Side-chain changes in a nanobody against a PROP1-like PPR domain-containing protein

The site on this target, a PROP1-like PPR domain-containing protein from fabids, posed a problem of mixed chemistry. Its helices presented aromatic and aliphatic side chains with polar and charged ones close by, so a binder had to cover a greasy surface while accommodating groups that normally face water. The binder was a nanobody (VHH) of 113 residues.

Target sequence: MAMASSANKKKPKNNQTPESQFSCNLNFYSKSKDLHSAISLYDTALSQSTRLNQHHFNTLLYLCSISLNDPSTKDLSLRYGFRVFDHMVSNGIKTQ

Starting design: DVQLQASGGGSVQAGGSLRLSCVASQNIFRTEAAGWYRQVPGSQRERVALIFSDYTQYAGSVEGRFTISRDNAKNSIYLQMNNLKPEDSAVYYCRAPFNGLYWGQGTQVTVSS

The two are predicted to dock like this:
Amino acid sequence: MAMASSANKKKPKNNQTPESQFSCNLNFYSKSKDLHSAISLYDTALSQSTRLNQHHFNTLLYLCSISLNDPSTKDLSLRYGFRVFDHMVSNGIKTQ
Amino acid sequence: DVQLQASGGGSVQAGGSLRLSCVASQNIFRTEAAGWYRQVPGSQRERVALIFSDYTQYAGSVEGRFTISRDNAKNSIYLQMNNLKPEDSAVYYCRAPFNGLYWGQGTQVTVSS
Repeated sequence: MAMASSANKKKPKNNQTPESQFSCNLNFYSKSKDLHSAISLYDTALSQSTRLNQHHFNTLLYLCSISLNDPSTKDLSLRYGFRVFDHMVSNGIKTQ
Repeated sequence: DVQLQASGGGSVQAGGSLRLSCVASQNIFRTEAAGWYRQVPGSQRERVALIFSDYTQYAGSVEGRFTISRDNAKNSIYLQMNNLKPEDSAVYYCRAPFNGLYWGQGTQVTVSS
């Protein structure tokens, strides 16, 4: 698998599971404050029914929260902040 | 481990008010997201209110009557419930992002007509 970003010169390992690759890419986008790429990654995971864990939700919510300070990402941050939170809580209901 | 403890429930007559509190054992407001949920026995938990940064969302059945707020200095969120109705009777729970998801016992709200 190849990343198109010029900020990342290394390709992800191609022997990773989809869940492991999601974590790797998400951590990279979070460090670089790349909300648009993180959101694209999240939407793709939803369409593929990829299970997310608590670390994934925490990372997405954090990235949304710090992206509220930039007017160019504020509306997207709000929309996905609420959406990701709802998803996180729905995911936890099964663990009674 | 981070824990969330909801409190402030009780019995009240219809039309009355209650203020629920939810305190965290650690600073969990880095993401500034949290929510209130409620459950009547035999039903699924219902989303009541969400806060994310300075923005809020409410269930239609409580909009205009309930207000969620956050006090970062106290690691707390609140739910001000005004003009309470018998259908608001439930166990109320709070949630925030952190390690170890646990609903806890919640706090009982009982509204008598």

All structures and effects described here were computed, not measured. Residues are numbered sequentially along each chain, not by an antibody convention. Each round altered the best design so far, called the parent, and was compared with it.

At the start, the binder's CDR2 lay against target F82 and its neighbours, while CDR1 and CDR3 reached target L61 and F85. In the binder's framework, Y37 and W103 covered target V89, and R47 formed a salt bridge with target D86.

Round 1. The binder received R30N in CDR1, Q57S in CDR2 and P97F in CDR3, and the predicted outcome was a decline in binding. Position 30 made no stable contact in either form, and S57 still rested on target F82. F97 met the same target residues as the proline had, L61, F85 and M88, and binder Y37 gained a hydrogen bond to target D86. These contacts did not explain the decline, and the starting design remained the parent.

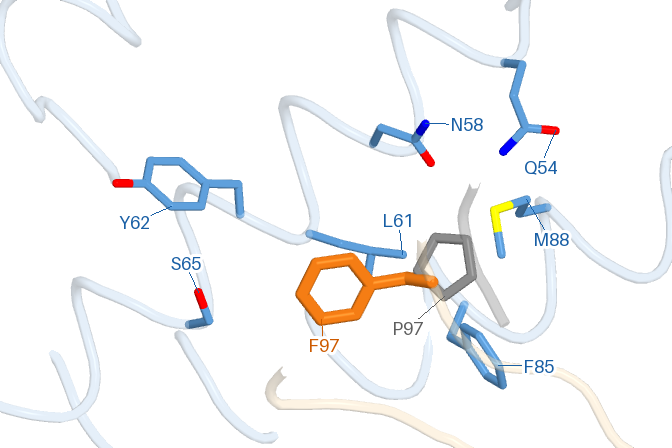
P97F beside target L61, F85 and M88, with the old side chain gray, the new one orange and the target's residues blue. Throughout, dashed lines are the polar contacts of just the one model drawn; some don't hold up in repeat predictions, and the text doesn't count them.

Round 2. The CDR2 change F52V hurt predicted binding. The phenylalanine had spanned target C64, S65, L68, L78, G81 and F82, whereas valine reached only F82. Glycine has no side chain, so target G81 probably left a hollow that a ring could fill and valine could not. The parent was kept.

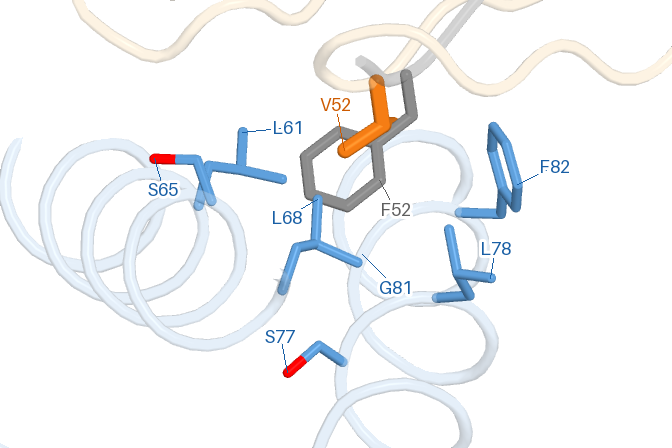
F52V near target S65, L68, L78, G81 and F82.

Round 3. For the variant carrying Y55N and Q57K, both in CDR2, the computed result was approximate parity with the parent. The tyrosine had packed against target K74, L78 and F82 and formed a hydrogen bond to K74; asparagine retained only the L78 contact. K57 stayed on target F82, and the backbone of binder P97 gained a hydrogen bond to target Q54. The lost contacts were either of modest value or offset, and neither change was carried forward.

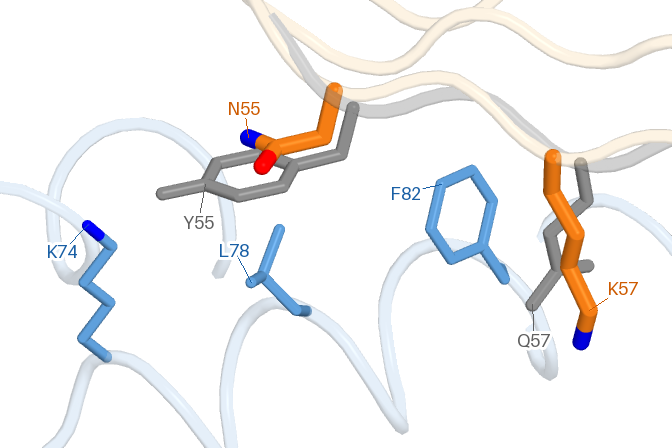
Y55N and Q57K with target K74, L78 and F82.

Round 4. When F52V was combined with S53A in CDR2, the variant came out behind the parent in predicted binding. V52 reached target L78 and F82 but lost the ring's other partners, and alanine, like serine, only grazed target L68. The backbone of binder F98 gained a hydrogen bond to target N58. Given round 2, the missing ring was the likely cause, and the pair was dropped.

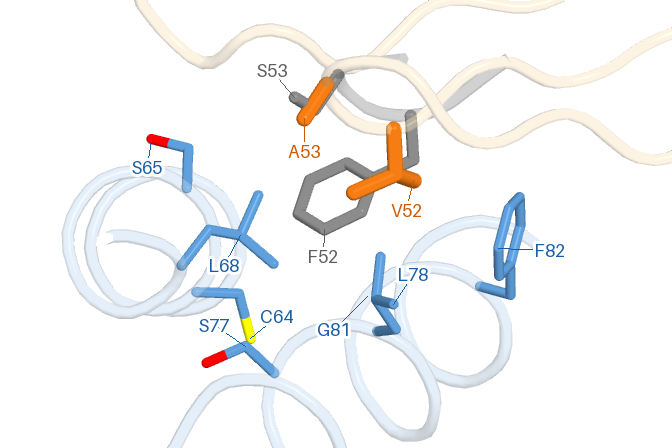
F52V and S53A near target C64, S65, L68, L78 and F82.

Round 5. Modelled binding by the variant with G35I in CDR1 and L50I and T56S in CDR2 trailed that of the parent. I35 packed against target F85, which glycine had hardly reached, but binder Y37 lost its own contact with that ring. I50 still lay on target F82 and F85, and position 56 remained at the fringe of F82. The new bulk at 35 may have displaced existing packing, although no change was isolated. None was retained.

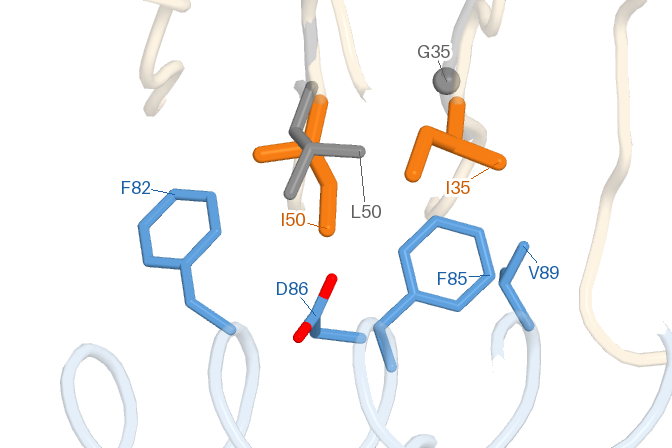
L50I and G35I with target F82, F85, D86 and V89.

Round 6. S53V in CDR2 made predicted binding much stronger. Serine had only brushed target L68, whereas valine packed against both S65 and L68. Binder R95 also gained contact with target V89. The branched, nonpolar side chain probably extended the hydrophobic patch beside binder F52, covering surface that neither serine nor alanine had engaged well. This variant became the parent.

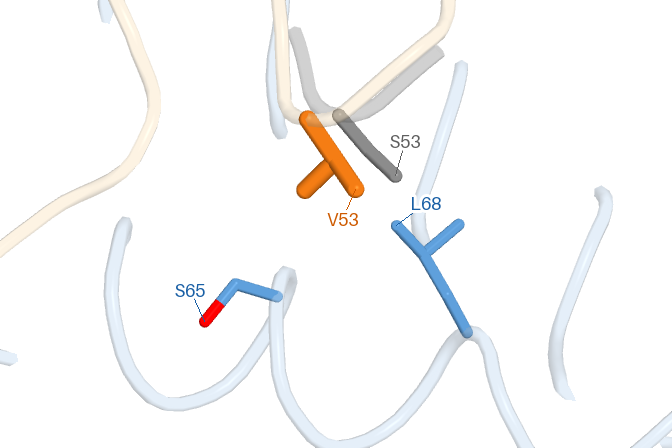
S53V beside target S65 and L68.

Round 7. P97F and G100N were introduced into CDR3, and the computed outcome was a steep decline. F97 kept target L61 and M88 but exchanged F85 for N58, and N100 only skimmed target Q54 and N58. Binder R95 lost its contact with target V89. The loop appeared to sit differently, though this round could not separate the two changes. The parent stood.

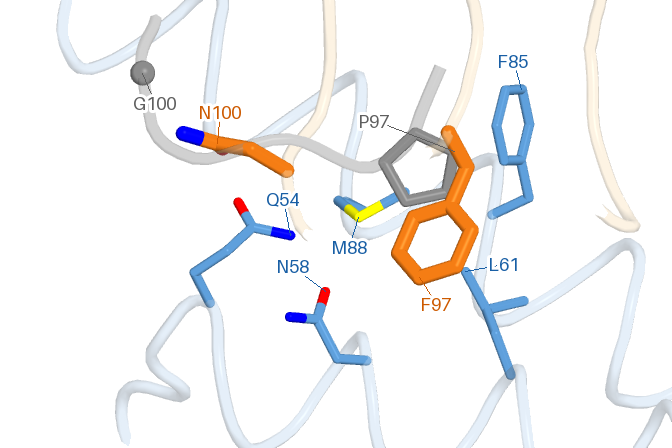
P97F and G100N near target Q54, N58, L61, F85 and M88.

Round 8. P97F alone badly hurt predicted binding and was discarded. The ring kept the proline's partners, target L61, F85 and M88, and added N58, while binder L101 gained target M88. Farther away, however, binder F52 lost target L78 and binder W103 lost target I93. A bulky ring here may have shifted the binder enough to loosen both ends of the interface; removing proline's backbone constraint could also have contributed.

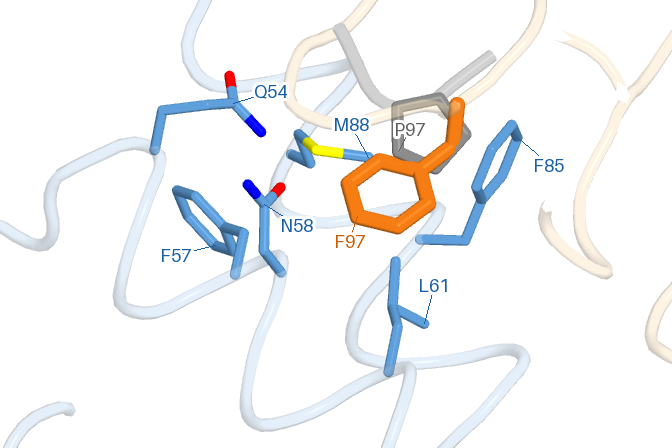
P97F among target Q54, F57, N58, L61, F85 and M88.

Round 9. For the combination of F29S in CDR1, Q57E in CDR2 and P97F in CDR3, the predicted result was a large loss relative to the parent. Position 29 had no lasting contact before or after, E57 stayed on target F82, and F97 again added target N58. Binder N99 gained a hydrogen bond to N58 and binder L101 gained target F85 and M88, but binder F52 again lost target L78. P97F alone had sufficed for such a loss, making it the probable cause. The parent was unchanged.

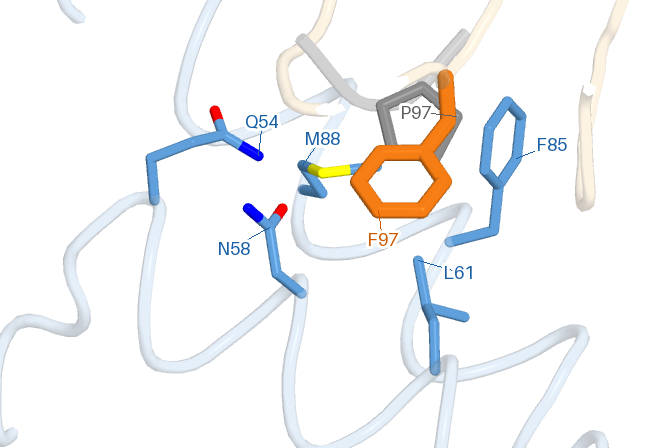
P97F with target Q54, N58, L61, F85 and M88.

Round 10. With T31M in CDR1 and R95V in CDR3, the variant was computed to come out ahead of the parent. M31 gave up the threonine's marginal contact with target L61, while V95 packed against target F85 as well as V89. Binder L101 gained target M88 and V89, and the backbone of binder F98 formed a hydrogen bond to target N58. Binder F52 lost target L78 and binder P97 lost target L61, so the L78 contact was not a requirement for improvement. Replacing a charged side chain with a compact nonpolar one plausibly suited this greasy patch, but neither change was tested alone. Both were carried forward.

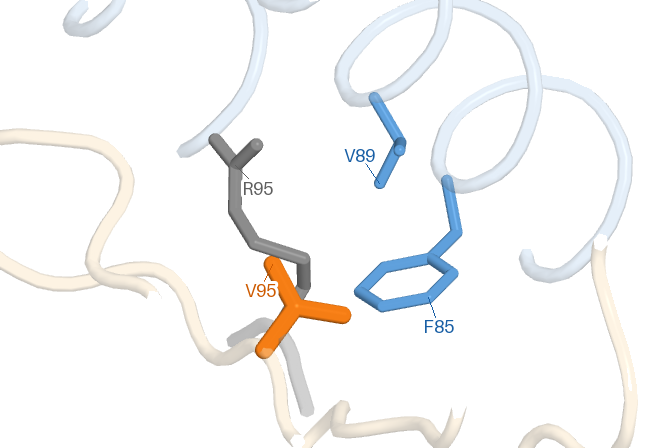
R95V beside target F85 and V89.

Round 11. Predicted binding by the variant with E32R in CDR1 and Y55L and T56W in CDR2 fell far short of the parent's. Glutamate had lightly touched target L61, Y62 and S65, whereas arginine found no stable partner. L55 kept target L68 and L78 but lost F82 and K74, including the hydrogen bond, and W56 remained peripheral to target F82. Since round 3 had tolerated similar losses at 55, they were not a clear explanation. All three changes were dropped.

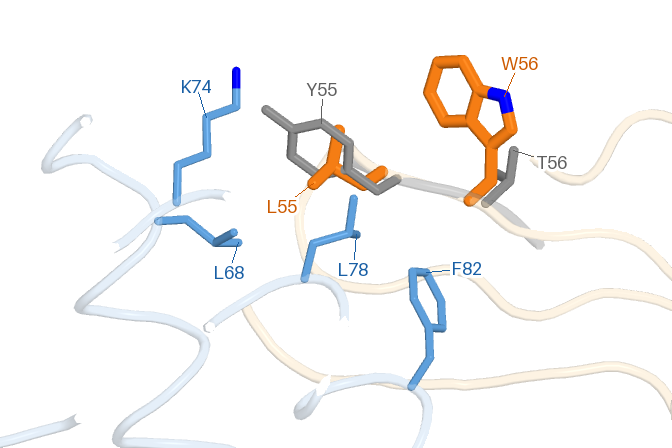
Y55L and T56W near target L68, K74, L78 and F82.

Round 12. Y55F in CDR2 left predicted binding essentially no different. Phenylalanine preserved the packing against target L68, K74, L78 and F82 and lacked only the hydrogen bond to K74. That bond seemed to add little, perhaps because water could satisfy the lysine equally well. The parent kept its tyrosine.

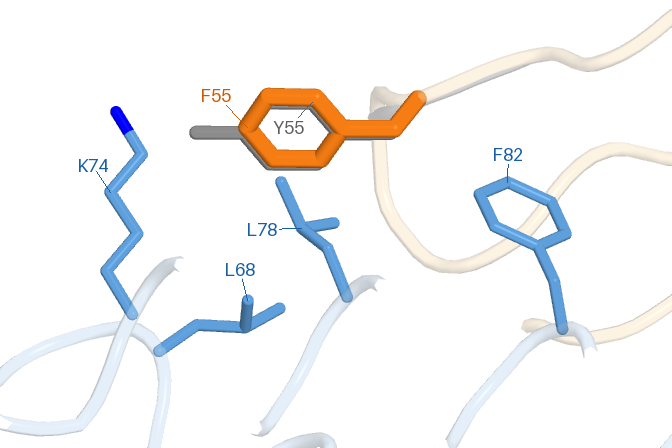
Y55F with target L68, K74, L78 and F82.

Round 13. T56N was introduced into CDR2, and the modelled outcome was no appreciable change. Both side chains only brushed target F82, as suited a position at the rim of the interface. A new backbone hydrogen bond from binder L101 to target Q54 brought no evident benefit, and threonine was kept.

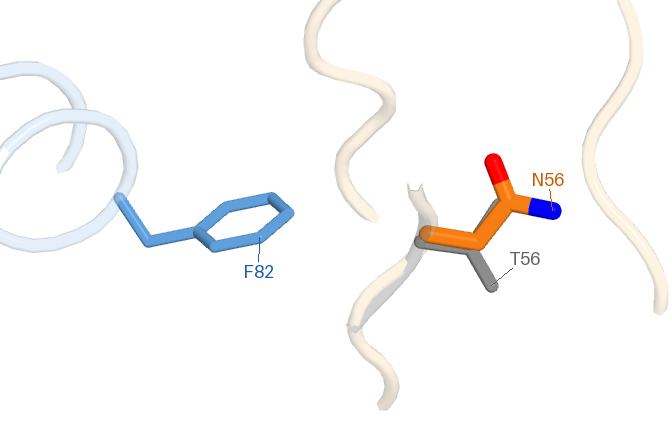
T56N near target F82.

Round 14. F52D in CDR2 severely hurt predicted binding. The parent's ring had packed against target C64, S65, L68, G81 and F82; with aspartate, no reliable arrangement of the complex emerged. Burying a short, charged side chain there would presumably have cost hydration as well as packing. The parent was retained.

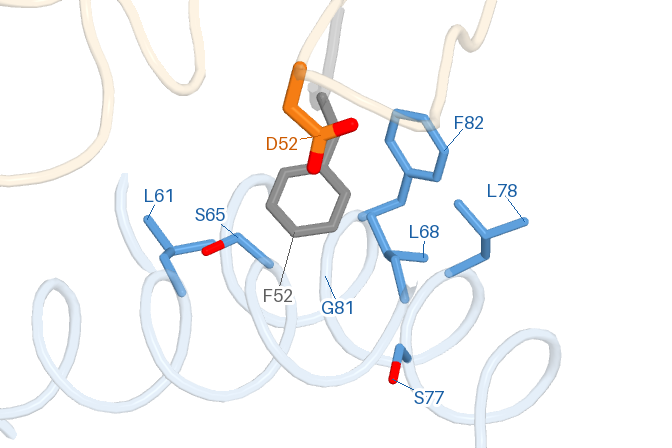
F52D, laid onto the parent's pose, near target L61, S65, L68, G81 and F82.

Round 15. For L50K in CDR2 with P97I and N99V in CDR3, the computed result was near parity with the parent. K50 kept the leucine's packing on target F82 and F85 and added a salt bridge to D86. I97 added target L61 to F85 and M88, and binder E32 and F52 also packed against L61. Position 99, previously at the edge of target Q54, formed a backbone hydrogen bond to target N58, while binder F98 lost its bond to N58 and binder V95 lost target V89. Gains and losses may have cancelled, and the changes were not kept.

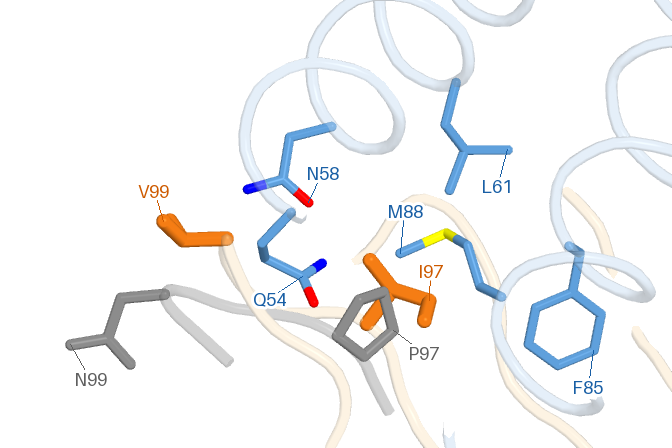
P97I and N99V near target Q54, N58, L61, F85 and M88.

Round 16. With E32L in CDR1, L50E in CDR2 and G100N in CDR3, the variant came out ahead of the parent in predicted binding. L32 packed against target L61, Y62 and S65, which glutamate had only grazed. E50 stayed on target F82 and F85 but brought a like charge close to D86, and position 100 still only skimmed target Q54. Binder Y37 gained target I93, and binder F52 gained target L61 and L78. Better nonpolar coverage at 32 may have outweighed any repulsion at 50, but no change was isolated. All three were retained.

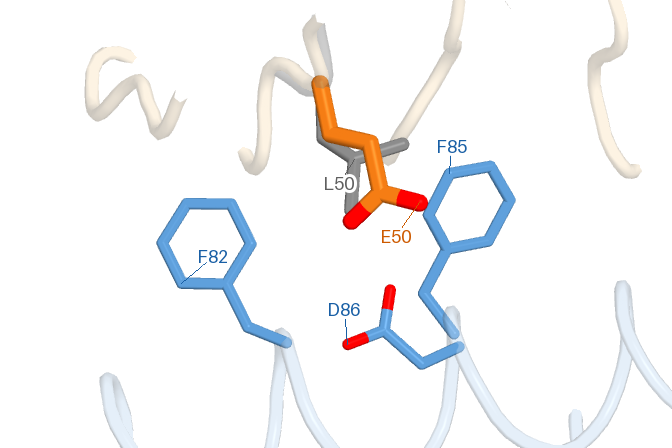
L50E with target F82, F85 and D86.

The round 16 variant was the best design overall. It carried T31M, E32L, L50E, S53V, R95V and G100N, had a confidently modelled interface, and was predicted to bind far better than the starting design.

Final design: DVQLQASGGGSVQAGGSLRLSCVASQNIFRMLAAGWYRQVPGSQRERVAEIFVDYTQYAGSVEGRFTISRDNAKNSIYLQMNNLKPEDSAVYYCVAPFNNLYWGQGTQVTVSS

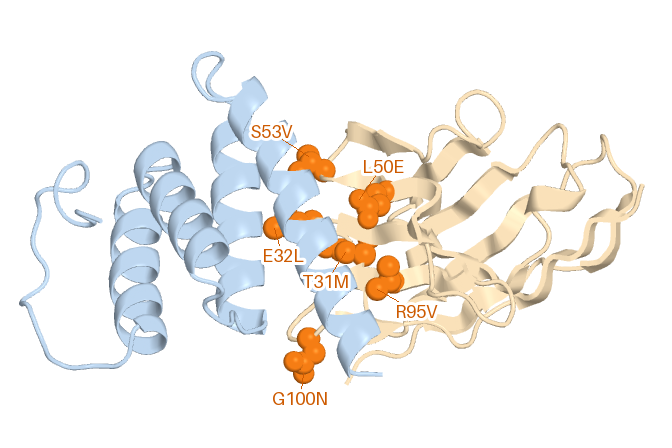
The final complex, with the target pale blue, the binder pale orange and the side chains that differ from the start shown as orange spheres.

For this target, the predictions favored continuous nonpolar coverage with side chains of fitting size. The clearest preferences were phenylalanine at binder position 52, over target G81 and F82, and valine at 53, against target S65 and L68. Leucine at 32, on target L61 and Y62, and valine at 95, by target V89, were favored only as parts of combinations. Position 97, over target F85 and M88, suited proline and tolerated isoleucine alongside other changes. Binder Y37, L101 and W103 covered the region around target V89, and binder R47 kept its salt bridge to target D86, though none of these was varied.

The predictions were more permissive elsewhere: the hydroxyl at binder position 55 was dispensable, 56 accepted asparagine, and designs with either charge at 50 held up. They disfavored valine or aspartate at 52, phenylalanine at 97 and, less certainly, added bulk at 35. An extra hydrogen bond or salt bridge did not reliably improve predicted binding.